Q: The target is a DUF1659 domain-containing protein: MEFILKDQSVQFTFAGEKYSNGKKNRILKNVKKQASAEEVMKVGNALSKLQKDAGIKSARLISYSDIQA

The starting minibinder is: EEEVEVEAAEANVDEFSEEAGVEEVKEAIKALAALFNLEIEELPDGTVNIYIKKGKGRIKITAKKMKDAKKALKAVAAVLAVLEEEEEQ

The predicted pose of the binder on its target:
């Protein structure tokens, strides 16, 4: 009996006055199984530059696993 | 094995800045490819194809010229934002 990783997503929270609550959440799906925090933040920082916001406030890796007997 | 092709020029304008430079776009594409295991194919004529896995198929996003790279990136980000879990992958 074991957990089988099926899918991962990442949620970025960007800061910026242009956002209605001062922040914006983006969820991107289909993250690779062996993602590092460095790779996650690299994406977040790259998106922040394109969005011209105040930067990443947080990033969260979300994993979905099945239990297989 | 379904392949859905999206041309970069057809993408809607979204939250990315119009002022984004080519280098910022290239860095973002590389970062996305690394985190999401995207396959990037650069053809001799300068065409860049980006492949996103979706279940048993894949989504192909094509940038015909360097100037289309920003639109291609917007399309990739939009696809990754809306992908839903499939019952069969």
């Amino acid at each position: 009996m074991e957990f089988i990783l099926k899918d991962q997503s990442v949620q970025f929270t960007f800061a910026g006055e242009k956002y209605s609550n001062g922040k914006k959440n983006r969820i991107l799906k289909n993250v690779k199984k062996q993602a590092s925090a460095e790779e996650v933040m690299k994406v977040g920082n790259a998106l922040s530059k394109l969005q011209k916001d105040a930067g990443i406030k947080s990033a969260r890796l979300i994993s979905y696993s099945d239990i297989q007997a | 094995e379904e392949e859905v092709e999206v041309e970069a020029a057809e993408a809607n304008v979204d939250e990315f800045s119009e002022e984004a430079g080519v280098e910022e776009v290239k860095e973002a594409i590389k970062a996305l490819a690394a985190l999401f295991n995207l396959e990037i194919e650069e053809l001799p004529d300068g065409t860049v194809n980006i492949y996103i896995k979706k279940g048993k198929g894949r989504i192909k996003i094509t940038a015909k010229k360097m100037k289309d790279a920003k639109k291609a990136l917007k399309a990739v980000a939009a696809v990754l934002a809306v992908l839903e879990e499939e019952e069969e992958q």

All structures and binding effects here are computed, not measured. What does S17L+N37W+L83D do to the binder?

A: The modelled interface deteriorates sharply. In the binder's loops, Leu17 lacks Ser17's backbone hydrogen bond to target Leu50, while Trp37 still meets target Lys32. In helix 2, Asp83 gives up Leu83's contacts with target Lys29 and Asn30. The pose shifts, and no single substitution can be blamed.

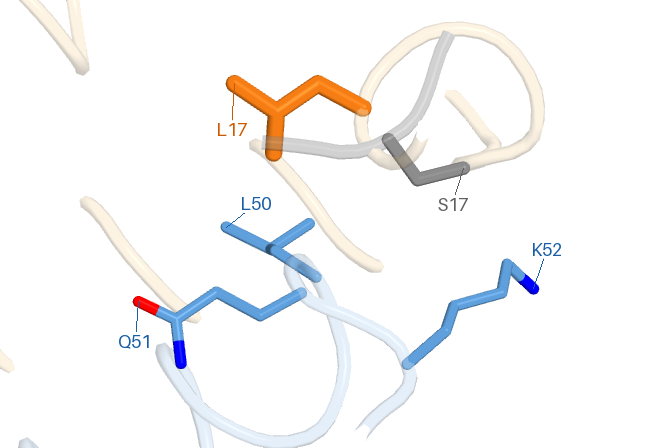
S17L near target Leu50, Gln51 and Lys52, with the old side chain gray, the new one orange and target residues blue. The close-ups each come from a single predicted structure, whose polar contacts are dashed; the description keeps to bonds found in a majority of the models.

Q: Back on the starting sequence, what about E19I+F36P+E85D?

A: It is predicted to impair binding. Binder Phe36, in helix 1, lies against target Leu28 through Val31; Pro36 loses those contacts, and the binder adopts a different pose. Proline may also disturb the helix. Neither Ile19 nor Asp85, in binder loops, steadily touches the target.

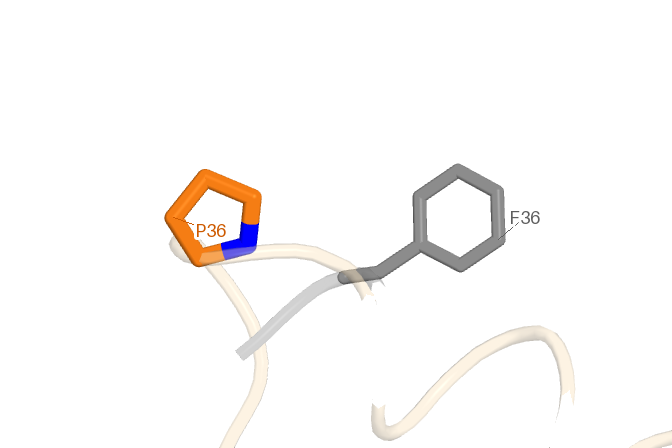
F36P, with the old binder superimposed on the new pose.

Q: How does E15S+A31G fare?

A: This design is computed to be strongly unfavorable. Binder loop residue Glu15 forms salt bridges with target Lys24 and Arg26, which serine cannot. In helix 1, Ala31 rests against target Lys42 and Val43, whereas Gly31 only grazes Val43. Either loss could matter.

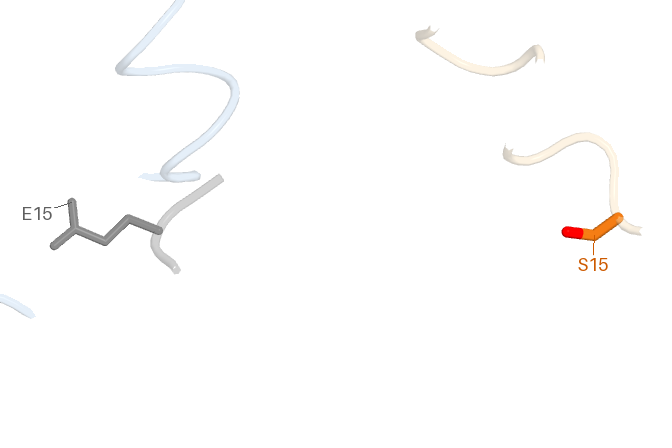
E15S, with the old binder overlaid on the new pose.

Q: And E24D+A28G+E85R?

A: Predicted binding is about unchanged. The binder gains salt bridges from helix 1 Asp24 to target Lys49 and from loop Arg85 to target Asp7, where Glu85 meets a like charge. However, Gly28 in helix 1 loses alanine's contact with target Leu50, so the effects may cancel. The starting sequence remains the working design.

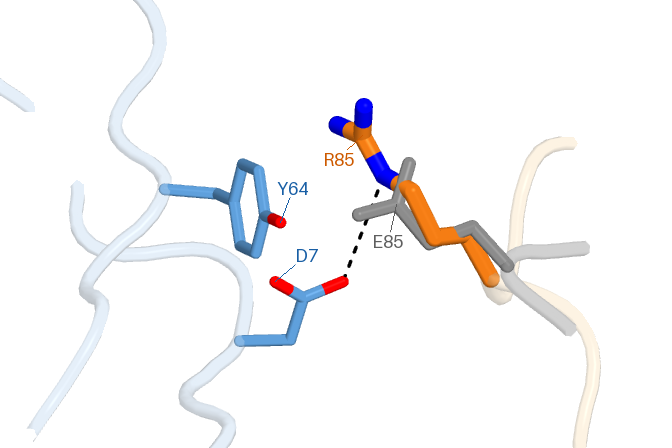
E85R beside target Asp7 and Tyr64.

Q: What happens with F36A+N37S+V79Q?

A: The modelled interface deteriorates. Binder Ala36 only brushes target Asn30 and Val31, probably being too small to replace the ring. Ser37 loses asparagine's contact with target Lys32, and position 79 in helix 2 has no lasting contact either way.

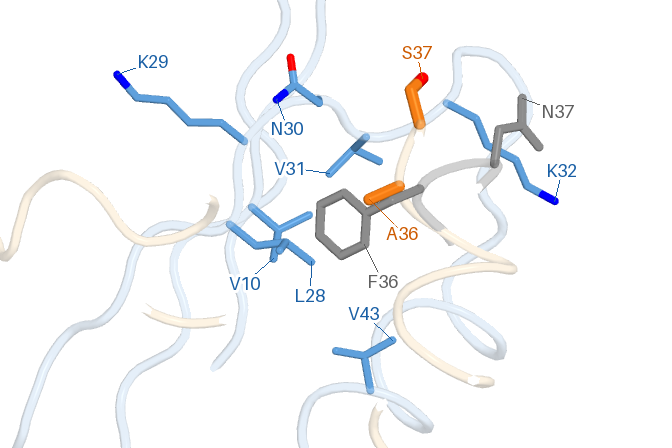
F36A+N37S with target Val10, Leu28 through Lys32, and Val43.

Q: What about E15R+E19I?

A: The pair is computed to be unfavorable. Binder Arg15 loses the salt bridges to target Lys24 and Arg26, which plausibly repel it, and Ile19 loses glutamate's faint contact with target Lys52. The pose shifts, and binder Ser17 no longer bonds to target Leu50.

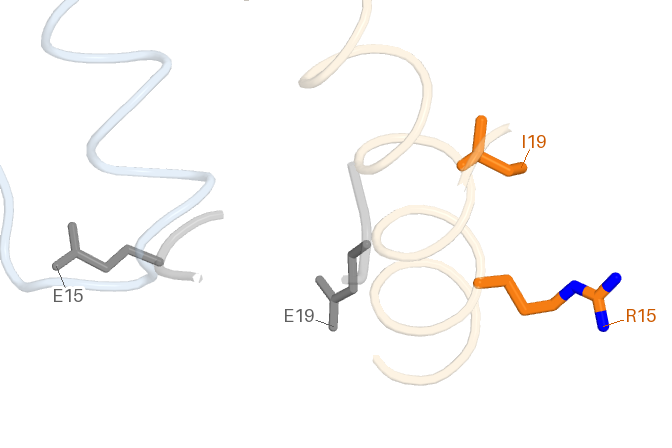
E15R+E19I, with the old binder placed on the new pose.

Q: What does A34V+V76L do?

A: It is predicted to improve binding greatly, and becomes the working design. In helix 1, Val34 keeps alanine's backbone hydrogen bond to target Lys32 and adds contact with target Glu39. In helix 2, Leu76 reaches target Leu47, which the shorter valine does not. The pose shifts, bringing binder Leu80 against target Leu47 and binder Leu83 against target Leu28. Fuller hydrophobic packing is a likely reason, though neither substitution is tested alone.

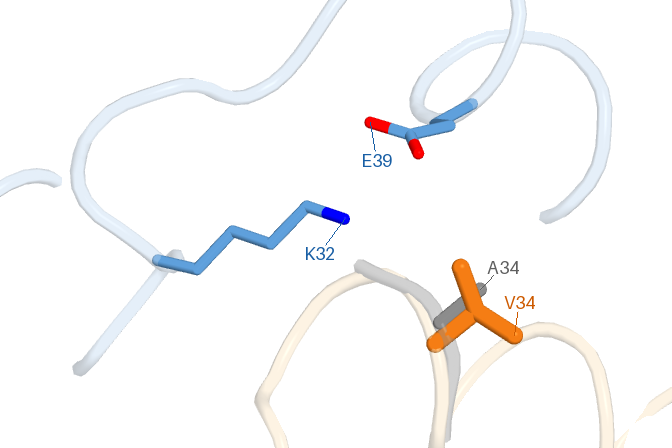
A34V beside target Lys32 and Glu39.

Q: On that background, what about E27N+E42P+A81K?

A: The modelled interface improves, and these substitutions are carried forward too. Their positions, in helix 1, strand 2 and helix 2 respectively, make no stable target contact before or after, so direct contacts do not explain the gain. Elsewhere, binder Glu19 gains a salt bridge with target Lys52, and binder Glu24 settles against target Leu50.

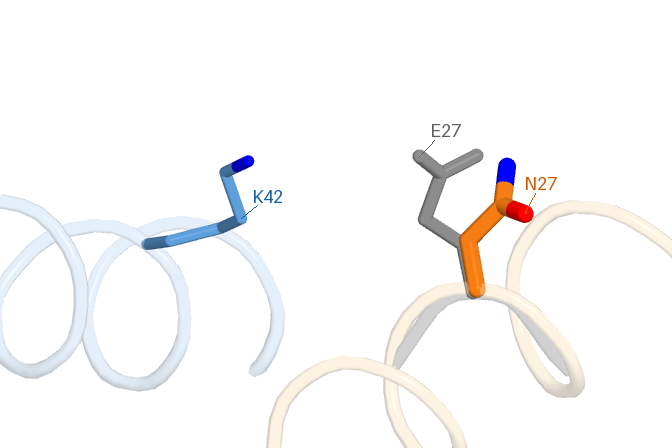
E27N near target Lys42.

Q: How does L83I+E84P compare with that design?

A: Predicted binding is severely impaired. Binder Leu83 touches target Leu28 and shares a backbone hydrogen bond with target Lys29; Ile83 keeps neither. In the adjoining loop, Pro84 loses Glu84's salt bridge to target Arg26 and its contact with Leu28. The pose shifts, perhaps because a beta-branched residue and a proline constrain this stretch.

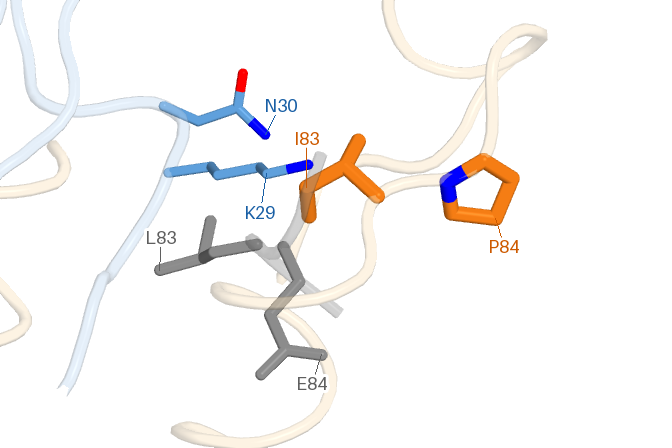
L83I+E84P near target Lys29 and Asn30, with the old binder overlaid on the new pose.

Q: And F36Y+E84Q?

A: This is computed to be unfavorable. Binder Tyr36 keeps the ring's contacts and adds a hydrogen bond to the backbone of target Leu28, but Gln84 trades the salt bridge with target Arg26 for a hydrogen bond. Binder Glu86 also loses its bridge to target Lys29. Weaker charge pairing or the cost of burying a hydroxyl could be responsible.

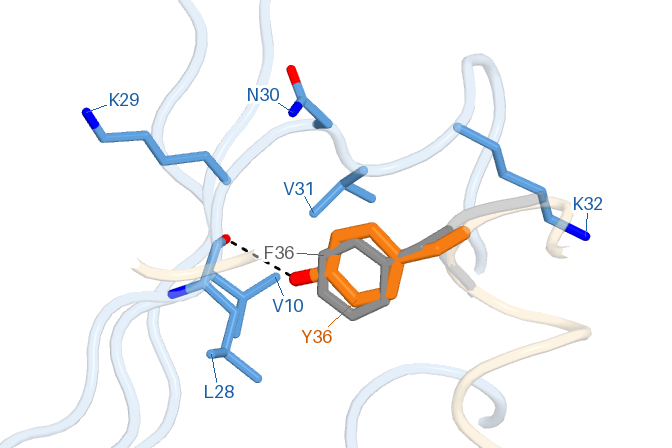
F36Y with target Val10 and Leu28 through Lys32.

Q: What comes of L32I+E85M+E87P?

A: The computed effect is roughly neutral, so the working design stays. In helix 1, Ile32 contacts target Val43 as leucine does. In the binder's tail, Met85 skims target Lys29 as glutamate does, and Pro87 gains only glancing contacts.

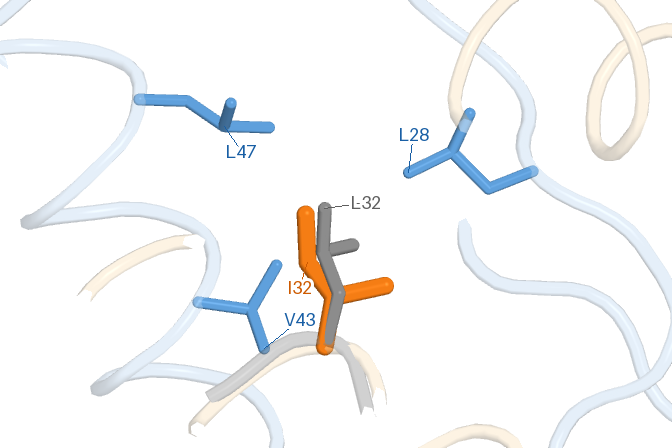
L32I among target Leu28, Val43 and Leu47.

Q: What about E7D+E85M?

A: Predicted binding hardly moves, and the pair is not kept. Binder position 7, in strand 1, stays out of the interface, and position 85 remains at its fringe.

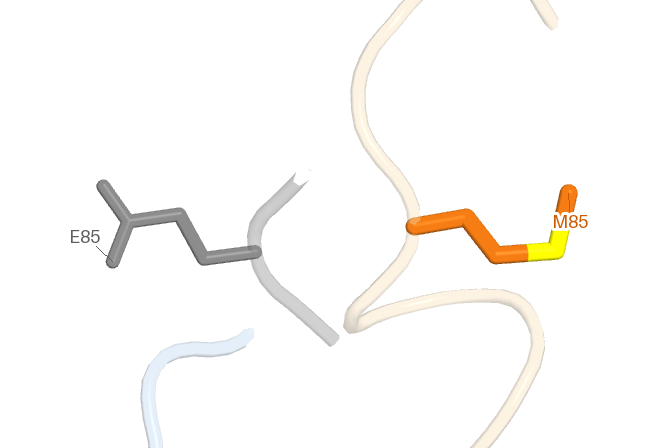
E85M, with the old binder superimposed on the new pose.

Q: How does L80F+L83V+E84A turn out?

A: The modelled interface deteriorates. In helix 2, Phe80 keeps leucine's contacts with target Leu28 and Leu47 and adds Arg26. Binder Val83 retains the backbone bond to target Lys29 but loses Leu28, while Ala84 cannot form the salt bridge with target Arg26. These losses may outweigh anything the ring adds.

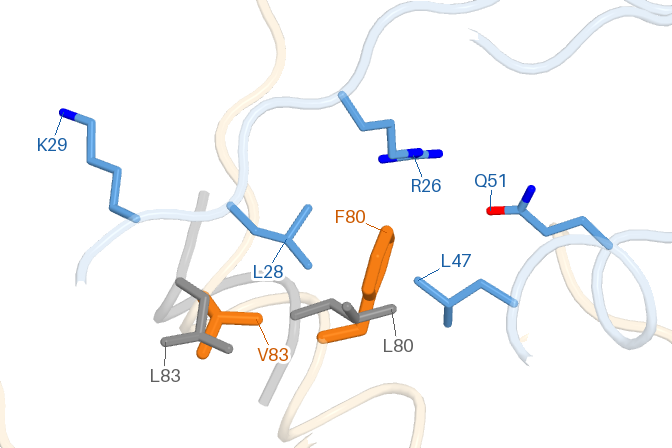
L80F+L83V with target Arg26, Leu28, Lys29, Leu47 and Gln51.

Q: And E15H+E24D?

A: It is predicted to impair binding. Binder His15 offers a hydrogen bond to target Arg26 in place of the salt bridges to Lys24 and Arg26. Binder Asp24 pairs with target Lys49 but loses Leu50. Alongside the serine and arginine designs, this suggests that position 15 needs its negative charge, though none isolates it.

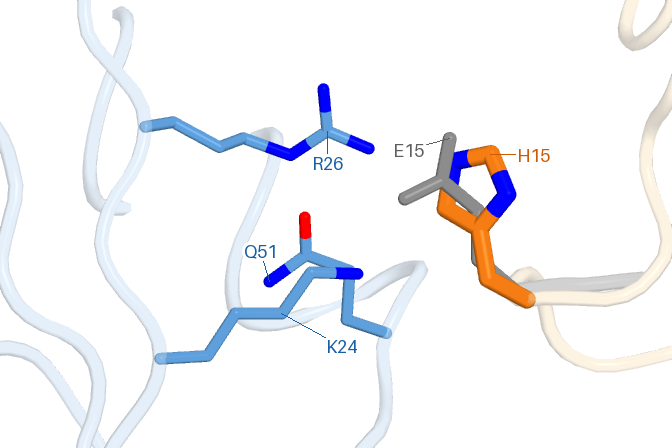
E15H near target Lys24, Arg26 and Gln51.

Q: What does K30S+E85M do?

A: The modelled interface is about as good as before, and the working design stands. Neither lysine nor serine at position 30 in helix 1 engages the target, and binder Met85 again only grazes target Lys29. Binder Glu19 loses its bridge to target Lys52 without evident cost.

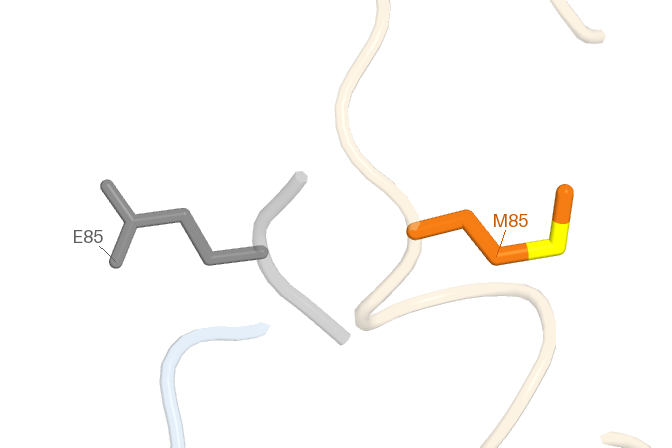
E85M, with the old binder placed on the new pose.

Q: What about S17G+E24D+L76Y?

A: The combination is computed to be unfavorable. Binder Gly17 keeps the backbone bond to target Leu50 but loses contact with Lys52, and binder Asp24 again swaps target Leu50 for a bridge to Lys49. Binder Tyr76 touches target Leu50 as well as Leu47. The bridges from binder Glu15 to target Lys24 and from binder Glu19 to target Lys52 disappear, possibly because of a looser loop or the bulkier ring.

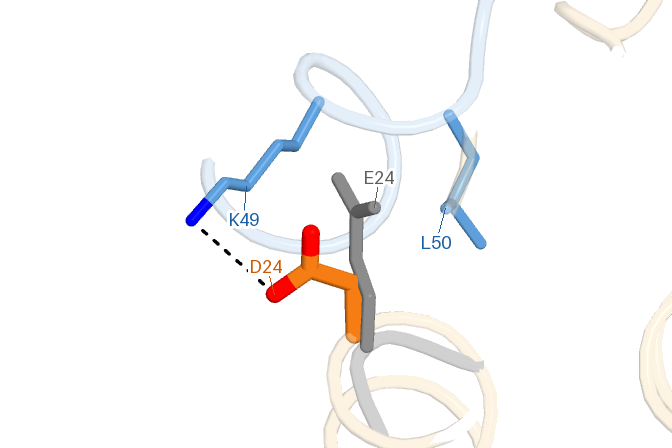
E24D beside target Lys49 and Leu50.

Q: Which design is best overall?

A: The one carrying E27N+A34V+E42P+V76L+A81K. It is predicted to bind far better than the start, and its interface is modelled with confidence. Its sequence is: EEEVEVEAAEANVDEFSEEAGVEEVKNAIKALAVLFNLEIEPLPDGTVNIYIKKGKGRIKITAKKMKDAKKALKALAAVLKVLEEEEEQ

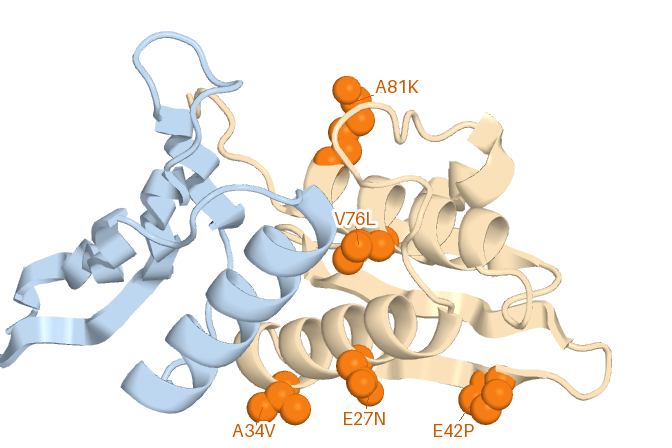
The final complex, with the target pale blue, the binder pale orange and side chains that differ from the start as orange spheres.

Q: What does this target want from a binder?

A: The predictions favor a hydrophobic center with acidic edges. Binder Ala31, Leu32, Val34 and Leu35 cover the target helix around Glu39 and Val43, and binder Phe36 lies along target Leu28 through Val31. Leucines at binder positions 76, 80 and 83 together cover target Leu47 and Leu28. At the edges, binder Glu15 and Glu84 pair with the target's basic Lys24 and Arg26 patch, while binder Ser17, Leu35 and Leu83 bond to the backbone of target Leu50, Lys32 and Lys29, respectively.

The predictions disfavor designs that remove the charge at binder position 15 or 84, replace Phe36 or Leu83, or put proline at a central contact. Binder positions 7, 30, 85 and 87 appear tolerant. Because the substitutions all come in groups, each of these preferences is an inference.